Minibinder variants against an Asgard group WD40 repeat protein

A tryptophan on one of the target's strands marks this site, with a lysine and a glutamine nearby and loops rich in hydrophobic residues around them. The target is a WD40 repeat domain-containing protein from the Asgard group, possibly a single domain of it, and the binder is a helical minibinder of 90 residues. Nothing here is measured in a lab: structures and outcomes alike are computed.

Target sequence: MNDQMKEISISGMVSKIMDQYVITTDDGTEYKLSAILPWEAVAADFGSGDFALHVGKRMIAIGTTDGHTIWGAALSES

Starting binder: SRVERRARELFEEFLGRLSREQLEAYREALRRDSSVAPVRSLLFHVLERVQFFLGPSDEDMREFFRFLDDPEGAYRMRDILADVVARALQ

Co-folded model of the target and the binder:
Amino acid sequence: MNDQMKEISISGMVSKIMDQYVITTDDGTEYKLSAILPWEAVAADFGSGDFALHVGKRMIAIGTTDGHTIWGAALSES
Amino acid sequence: SRVERRARELFEEFLGRLSREQLEAYREALRRDSSVAPVRSLLFHVLERVQFFLGPSDEDMREFFRFLDDPEGAYRMRDILADVVARALQ
């Protein structure tokens, strides 16, 4: 279990890669995006929330991260 | 293959920690439309949790994601997941 989740706020380009939503920072770091937390039950949208609305846009992602995924991610315009 | 054997091991470990109610939710998700997009979405959902809870190597994770690039790879990994869920519910 990864006990070292930390709050994160980053800016990057939102894309859909292989049926997965990703935000990529200017330095090339990719974070997977999940609208739900890792311990939450499987949802019909698989935690994608409204990320599809923002594909191709630069957004600010706020949530908590384990270094690979931003969990509970909320996207806002930068 | 080695990627499939490793995926099965991690699925067994991850799914073995779940309640019956949670396992039944995965069984229901696996019964949905079997086109490649929802199959990949389900597999990414599981692999993200495997990554979070079990912390396999970065190389393992890259190999899993690369394996899913091919639709046949996605269906093969989906079949492994389905088998592990079914066995866990028995």
């Amino acid at each position: 279990m990864n006990d070292q989740m930390k709050e994160i706020s980053i800016s990057g380009m939102v894309s859909k890669i292989m049926d997965q939503y990703v935000i990529t920072t200017d330095d090339g770091t990719e974070y997977k995006l999940s609208a739900i937390l890792p311990w939450e039950a499987v949802a019909a949208d698989f935690g994608s929330g409204d990320f599809a609305l923002h594909v191709g846009k630069r957004m600010i992602a706020i949530g908590t991260t384990d270094g690979h995924t931003i969990w509970g991610a909320a996207l806002s315009e930068s | 293959s080695r990627v499939e054997r490793r995926a099965r091991e991690l699925f067994e470990e991850f799914l073995g920690r779940l309640s019956r109610e949670q396992l039944e939710a995965y069984r229901e998700a696996l019964r949905r439309d079997s086109s490649v997009a929802p199959v990949r979405s389900l597999l990414f959902h599981v692999l993200e949790r495997v990554q979070f809870f079990l912390g396999p190597s970065d190389e393992d994770m890259r190999e899993f994601f690369r394996f899913l690039d091919d639709p046949e790879g996605a269906y093969r990994m989906r079949d492994i997941l389905a088998d592990v869920v079914a066995r866990a519910l028995q």

The binder's third helix lies across the site, touching the target's Trp71, Pro38 and Phe46, while its fourth helix reaches target Met18. Each round makes one change to the template, meaning the best binder so far.

Round 1 makes p.Gln51Arg in helix 3, where the glutamine hydrogen bonds to target Lys32 and rests against His68. The predicted interface is about as good as the template's, so Gln51 stays. Arginine hydrogen bonds to His68, and binder Glu48 gains a salt bridge to Lys32, but placing another positive charge beside that lysine may cancel any benefit.

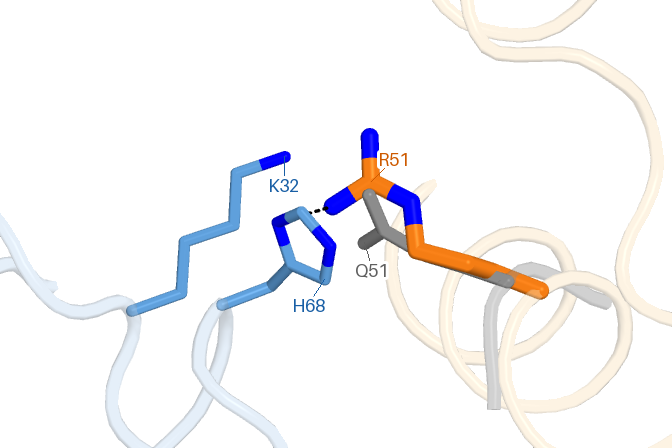
The p.Gln51Arg change beside target Lys32 and His68, with the old side chain gray, the new one orange and target residues blue. Here and below, any dashes link polar atoms that lie close in one sampled model; the description keeps to bonds found in a majority of the models.

Round 2 tries p.Ala37Gly, at a helix 3 alanine that only grazes target Asp19. The effect on predicted binding is neutral, and the template stands. Glycine grazes the same residue, suggesting that the methyl group adds little.

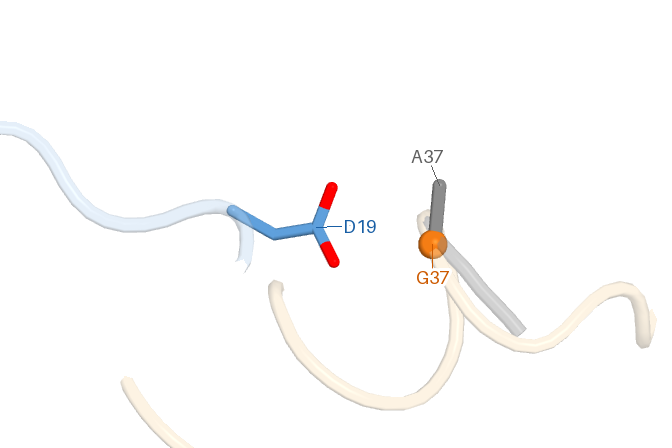
The p.Ala37Gly change near target Asp19.

In round 3, p.Arg32Phe replaces a binder loop arginine that hydrogen bonds to the backbone of target Ala44. The outcome is no real difference in modelled binding, and arginine remains. Phenylalanine finds no lasting contact, so that hydrogen bond appears dispensable.

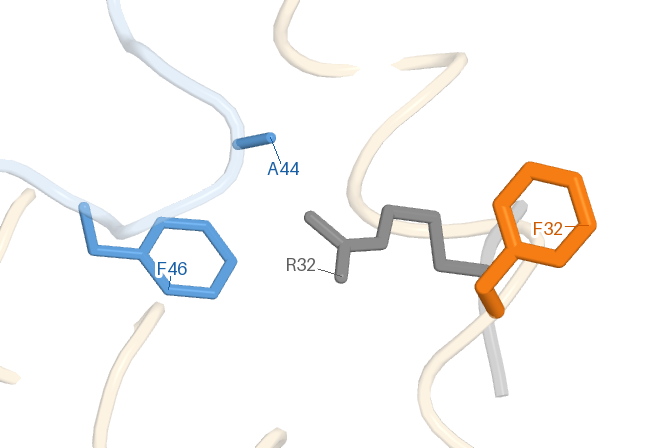
The p.Arg32Phe change with target Ala44 and Phe46.

Round 4 makes p.Arg49Tyr in helix 3, where arginine hydrogen bonds to the backbone of target Pro38 and lies against that proline and Trp71. The verdict is greatly reduced predicted binding, and the change is dropped. The variant cannot be placed reliably on the target. A rigid ring may be unable to fit where the flexible arginine reaches the backbone.

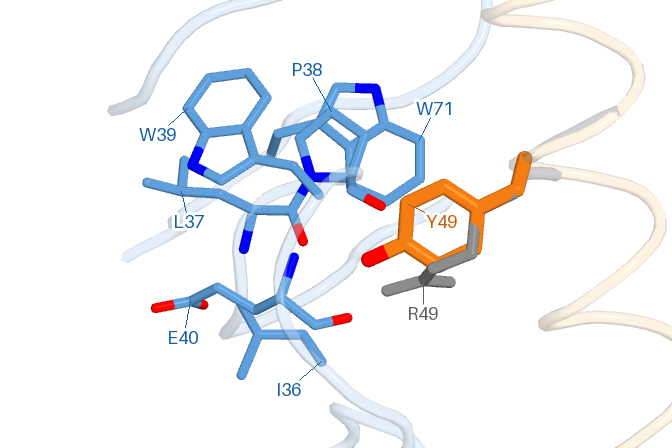
The p.Arg49Tyr variant laid onto the template's pose, near target Pro38, Trp39 and Trp71.

Round 5 tries p.Phe44Tyr, adding a hydroxyl to a helix 3 ring that sits against target Gln20. Predicted affinity holds steady, and Phe44 stays. Tyrosine keeps that contact, touches target Asp19 and hydrogen bonds to the Met18 backbone, perhaps only repaying the cost of taking its hydroxyl out of water.

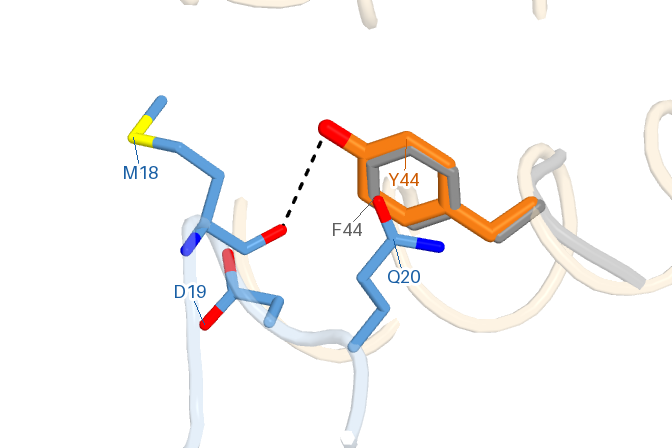
The p.Phe44Tyr change with target Met18, Asp19 and Gln20.

Round 6, p.Arg49Asp, returns to the arginine that meets target Pro38 and Trp71. The computed interface is far worse than that of the template, which is retained. No dependable pose emerges, but aspartate is short and cannot donate a hydrogen bond to a backbone carbonyl, a likely mismatch here.

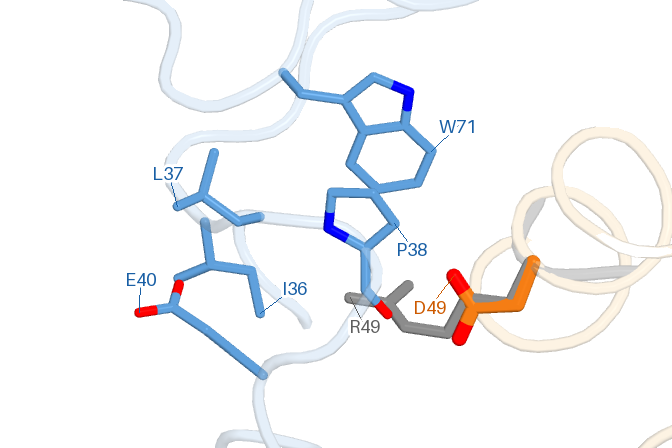
The p.Arg49Asp variant laid onto the template's pose, near target Pro38, Glu40 and Trp71.

Round 7 makes p.Asp69Glu in helix 4, where the aspartate touches target Met18. The effect on predicted binding is an improvement, and this variant becomes the template. Glutamate touches the same methionine. Its extra methylene may allow a more comfortable fit, though the contacts alone do not explain the gain.

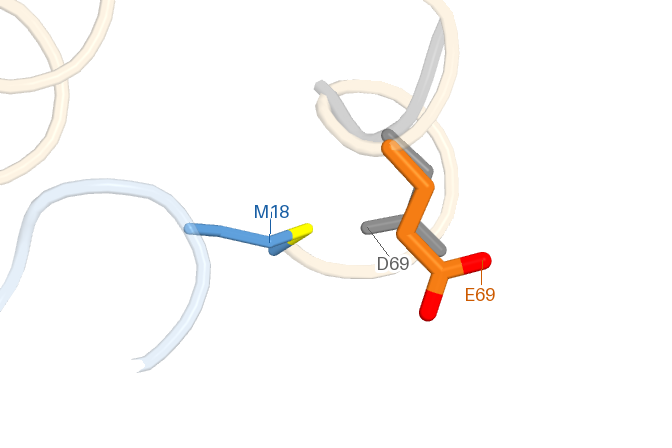
The p.Asp69Glu change beside target Met18.

Round 8 repeats p.Arg49Tyr on the new template, whose arginine hydrogen bonds to the backbones of target Leu37 and Pro38 and still meets Trp71. The outcome is a large loss of predicted binding, so Arg49 stays. The pose is again uncertain, and Glu69 evidently does not make tyrosine tolerable.

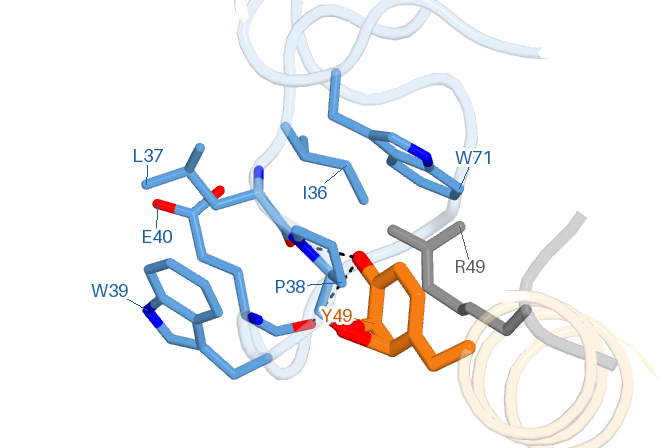
The p.Arg49Tyr change with target Leu37, Pro38 and Trp71.

In round 9, p.Leu68Tyr enlarges a helix 4 residue that just brushes target Met18. The verdict is reduced modelled binding, and leucine is kept. Tyrosine does settle against Met18, but binder Phe44 loses its own contact there, and binder Glu48 loses its hydrogen bond to target Gln20 and its packing with Lys32. The added bulk seems to disturb helix 3.

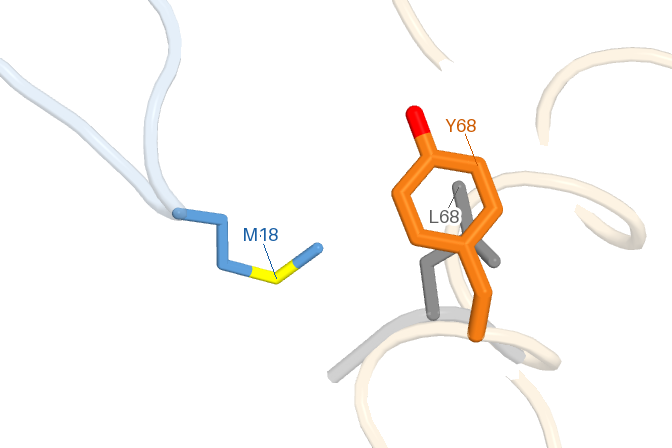
The p.Leu68Tyr change beside target Met18.

Round 10 tries p.Arg49Leu, replacing the arginine bonded to the target's Leu37 and Pro38 backbone. Predicted affinity declines, and the template stands. Leucine lies against target Pro38, Ala41 and Trp71 without those hydrogen bonds, while binder His45 and Phe53 lose touch with target Val42 and Trp39, respectively. Hydrophobic contact apparently does only part of the arginine's job.

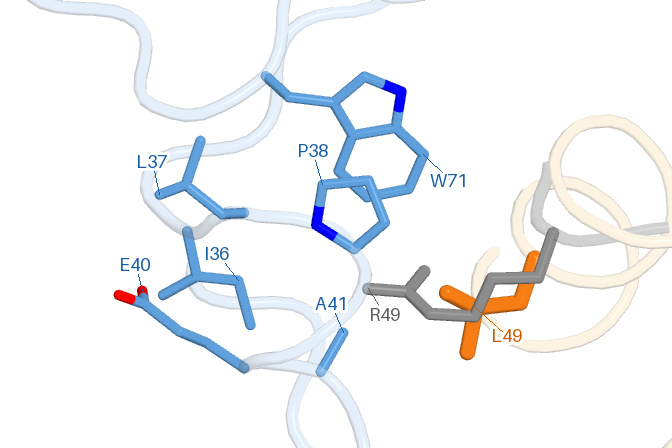
The p.Arg49Leu change with target Pro38, Ala41 and Trp71.

Round 11 makes p.Arg49Ile at the same arginine, beside target Pro38 and Trp71. The predicted interface is worse than the template's, and the change is set aside. Isoleucine touches target Ala41 and Trp71, and binder His45 picks up target Ile36. As with leucine, the missing backbone hydrogen bonds are the likely cost.

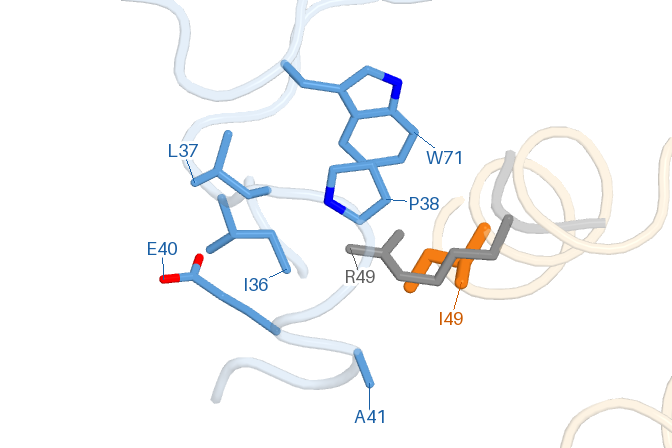
The p.Arg49Ile change with target Ile36, Pro38, Ala41 and Trp71.

Round 12 tries p.Glu48Asn in helix 3, where glutamate hydrogen bonds to target Gln20 and lies against Lys32 and Trp71. The effect on computed binding is a large improvement, and Asn48 joins Glu69 in the template. Asparagine hydrogen bonds to both Gln20 and Lys32 while staying against Trp71. An acid might seem the natural partner for a lysine, but a shorter, neutral amide probably fits this spot better and costs less to bury.

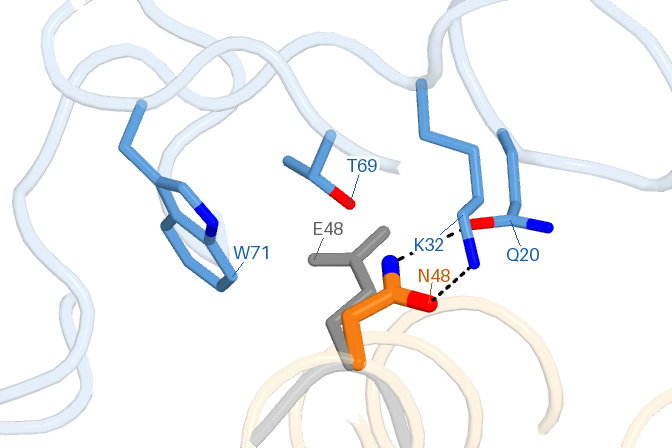
The p.Glu48Asn change with target Gln20, Lys32, Thr69 and Trp71.

In round 13, p.Leu42Ile alters a helix 3 leucine resting on target Phe46. The outcome is a loss of predicted binding, so Leu42 stays. Isoleucine still touches Phe46, and binder His45 gains a hydrogen bond to that residue's backbone, so the contacts do not account for the loss. Branching close to the main chain may suit the helix less well.

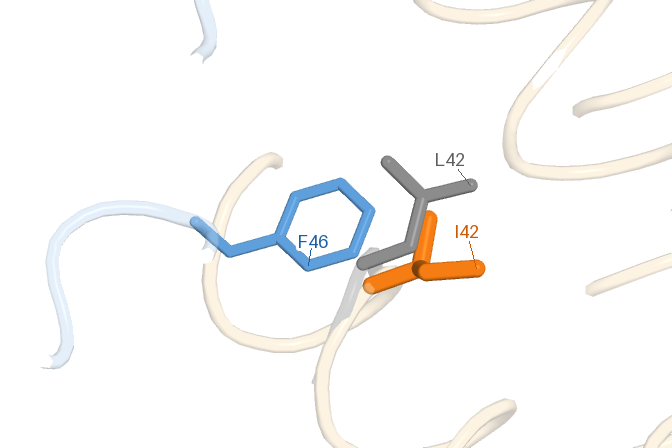
The p.Leu42Ile change beside target Phe46.

Round 14 makes p.Arg49Lys, where arginine now hydrogen bonds to the backbones of target Pro38 and Glu40 and lies against Pro38 and Trp71. The verdict is improved predicted binding, and Lys49 enters the template. Lysine preserves all these contacts. Binder His45 also gains target Ile36 and a bond to the Phe46 backbone, and binder Phe65 reaches target Ile17. Unlike the other replacements, lysine remains a flexible, positive hydrogen bond donor, and its smaller tip may let the binder sit closer.

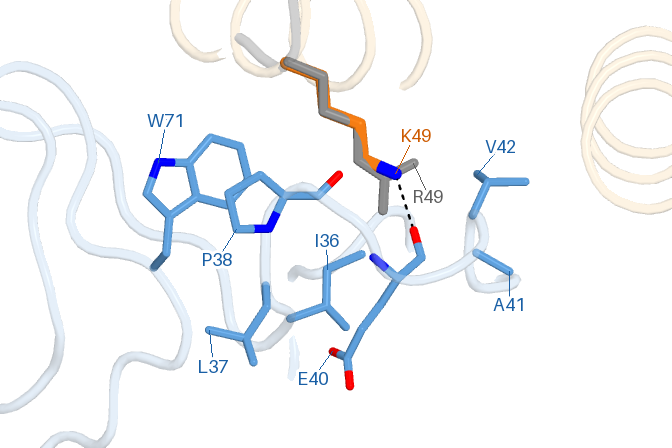
The p.Arg49Lys change with target Ile36, Pro38, Glu40 and Trp71.

Round 15 tries p.Phe52Ala, at a helix 3 ring that touches target Met5, Pro38, Trp39 and Asp66. Predicted affinity declines sharply, and Phe52 is kept. Alanine reaches only Asp66 and Trp71, and farther away binder Arg40 and Phe65 let go of target Met18. The ring probably fills a hollow and helps seat the whole binder.

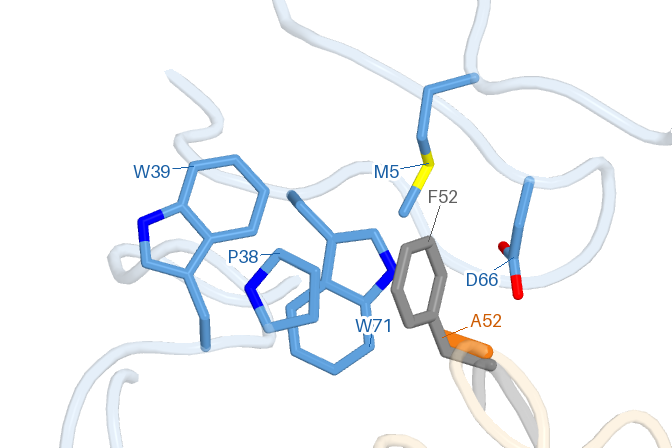
The p.Phe52Ala change with target Met5, Pro38, Trp39, Asp66 and Trp71.

Round 16 makes p.Leu54Pro, at a helix 3 leucine with no consistent target contact. The modelled interface is far worse than that of the template, which stands. The variant has no reliable placement. Proline lacks the backbone hydrogen a helix needs and may distort the turn carrying binder Phe52 and Phe53.

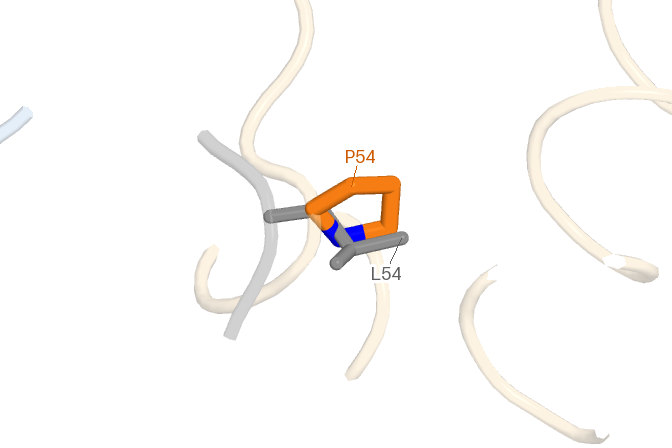
The p.Leu54Pro variant laid onto the template's pose, with no target residue close enough to draw.

In round 17, p.Arg32Lys revisits the binder's loop arginine, now resting against target Ala44. The effect on predicted binding is neutral, and arginine stays. Lysine, like phenylalanine earlier, makes no persistent contact, again suggesting that this position contributes little.

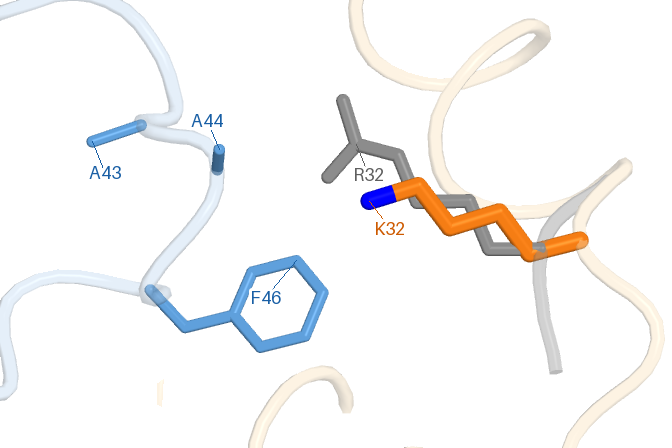
The p.Arg32Lys change with target Ala43, Ala44 and Phe46.

Round 18 tries p.Glu69Met, at the helix 4 glutamate touching target Met18. The outcome is a large loss of predicted binding, and Glu69 is retained. Methionine makes no stable contact and the binder shifts, with its Arg40 leaving target Met18 and its Ser41 leaving target Asp19 and Phe46. Since both acids touch Met18 from this position, a carboxylate may help orient the binder, although no charged partner is evident.

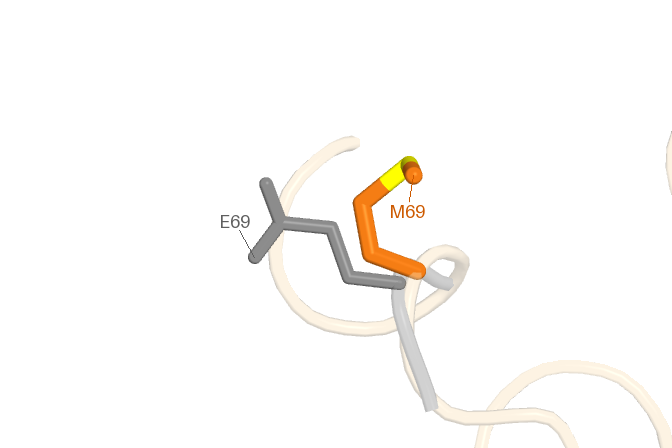
The p.Glu69Met change with the old binder laid onto the new pose and no target residue close enough to draw.

The best design overall carries p.Glu48Asn/p.Arg49Lys/p.Asp69Glu. It is predicted to bind far better than the starting binder, with a confidently modelled interface.

Final binder: SRVERRARELFEEFLGRLSREQLEAYREALRRDSSVAPVRSLLFHVLNKVQFFLGPSDEDMREFFRFLEDPEGAYRMRDILADVVARALQ

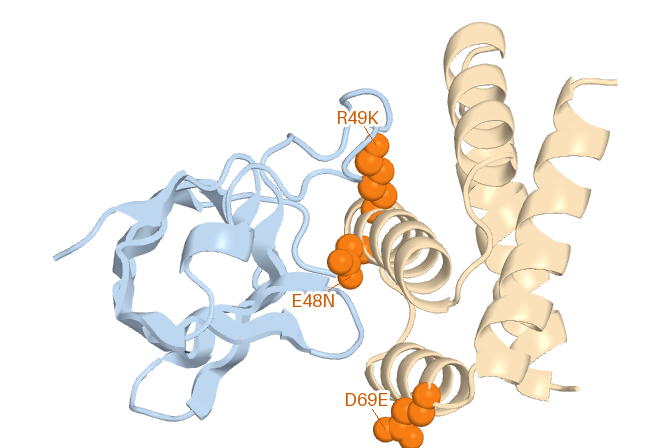
The whole final complex, with the target pale blue, the binder pale orange and side chains that differ from the start as orange spheres.

For this target, the predictions favor an unbroken helix presenting a small neutral amide at binder position 48 to target Gln20 and Lys32, a flexible positive donor at 49, preferably lysine, to the Pro38 and Glu40 backbone, and a bulky ring at 52 against Met5, Pro38 and Trp39. They prefer leucine to isoleucine at 42, against target Phe46, and glutamate at 69, beside target Met18. Binder Tyr26, Arg40, Ser41, His45, Phe53 and Phe65 also make contacts but are untested, while positions 32, 37, 44 and 51 accept the changes tried without gain. The predictions argue against tyrosine, aspartate or a purely hydrophobic residue at 49, alanine at 52, proline at 54, tyrosine at 68 and methionine at 69.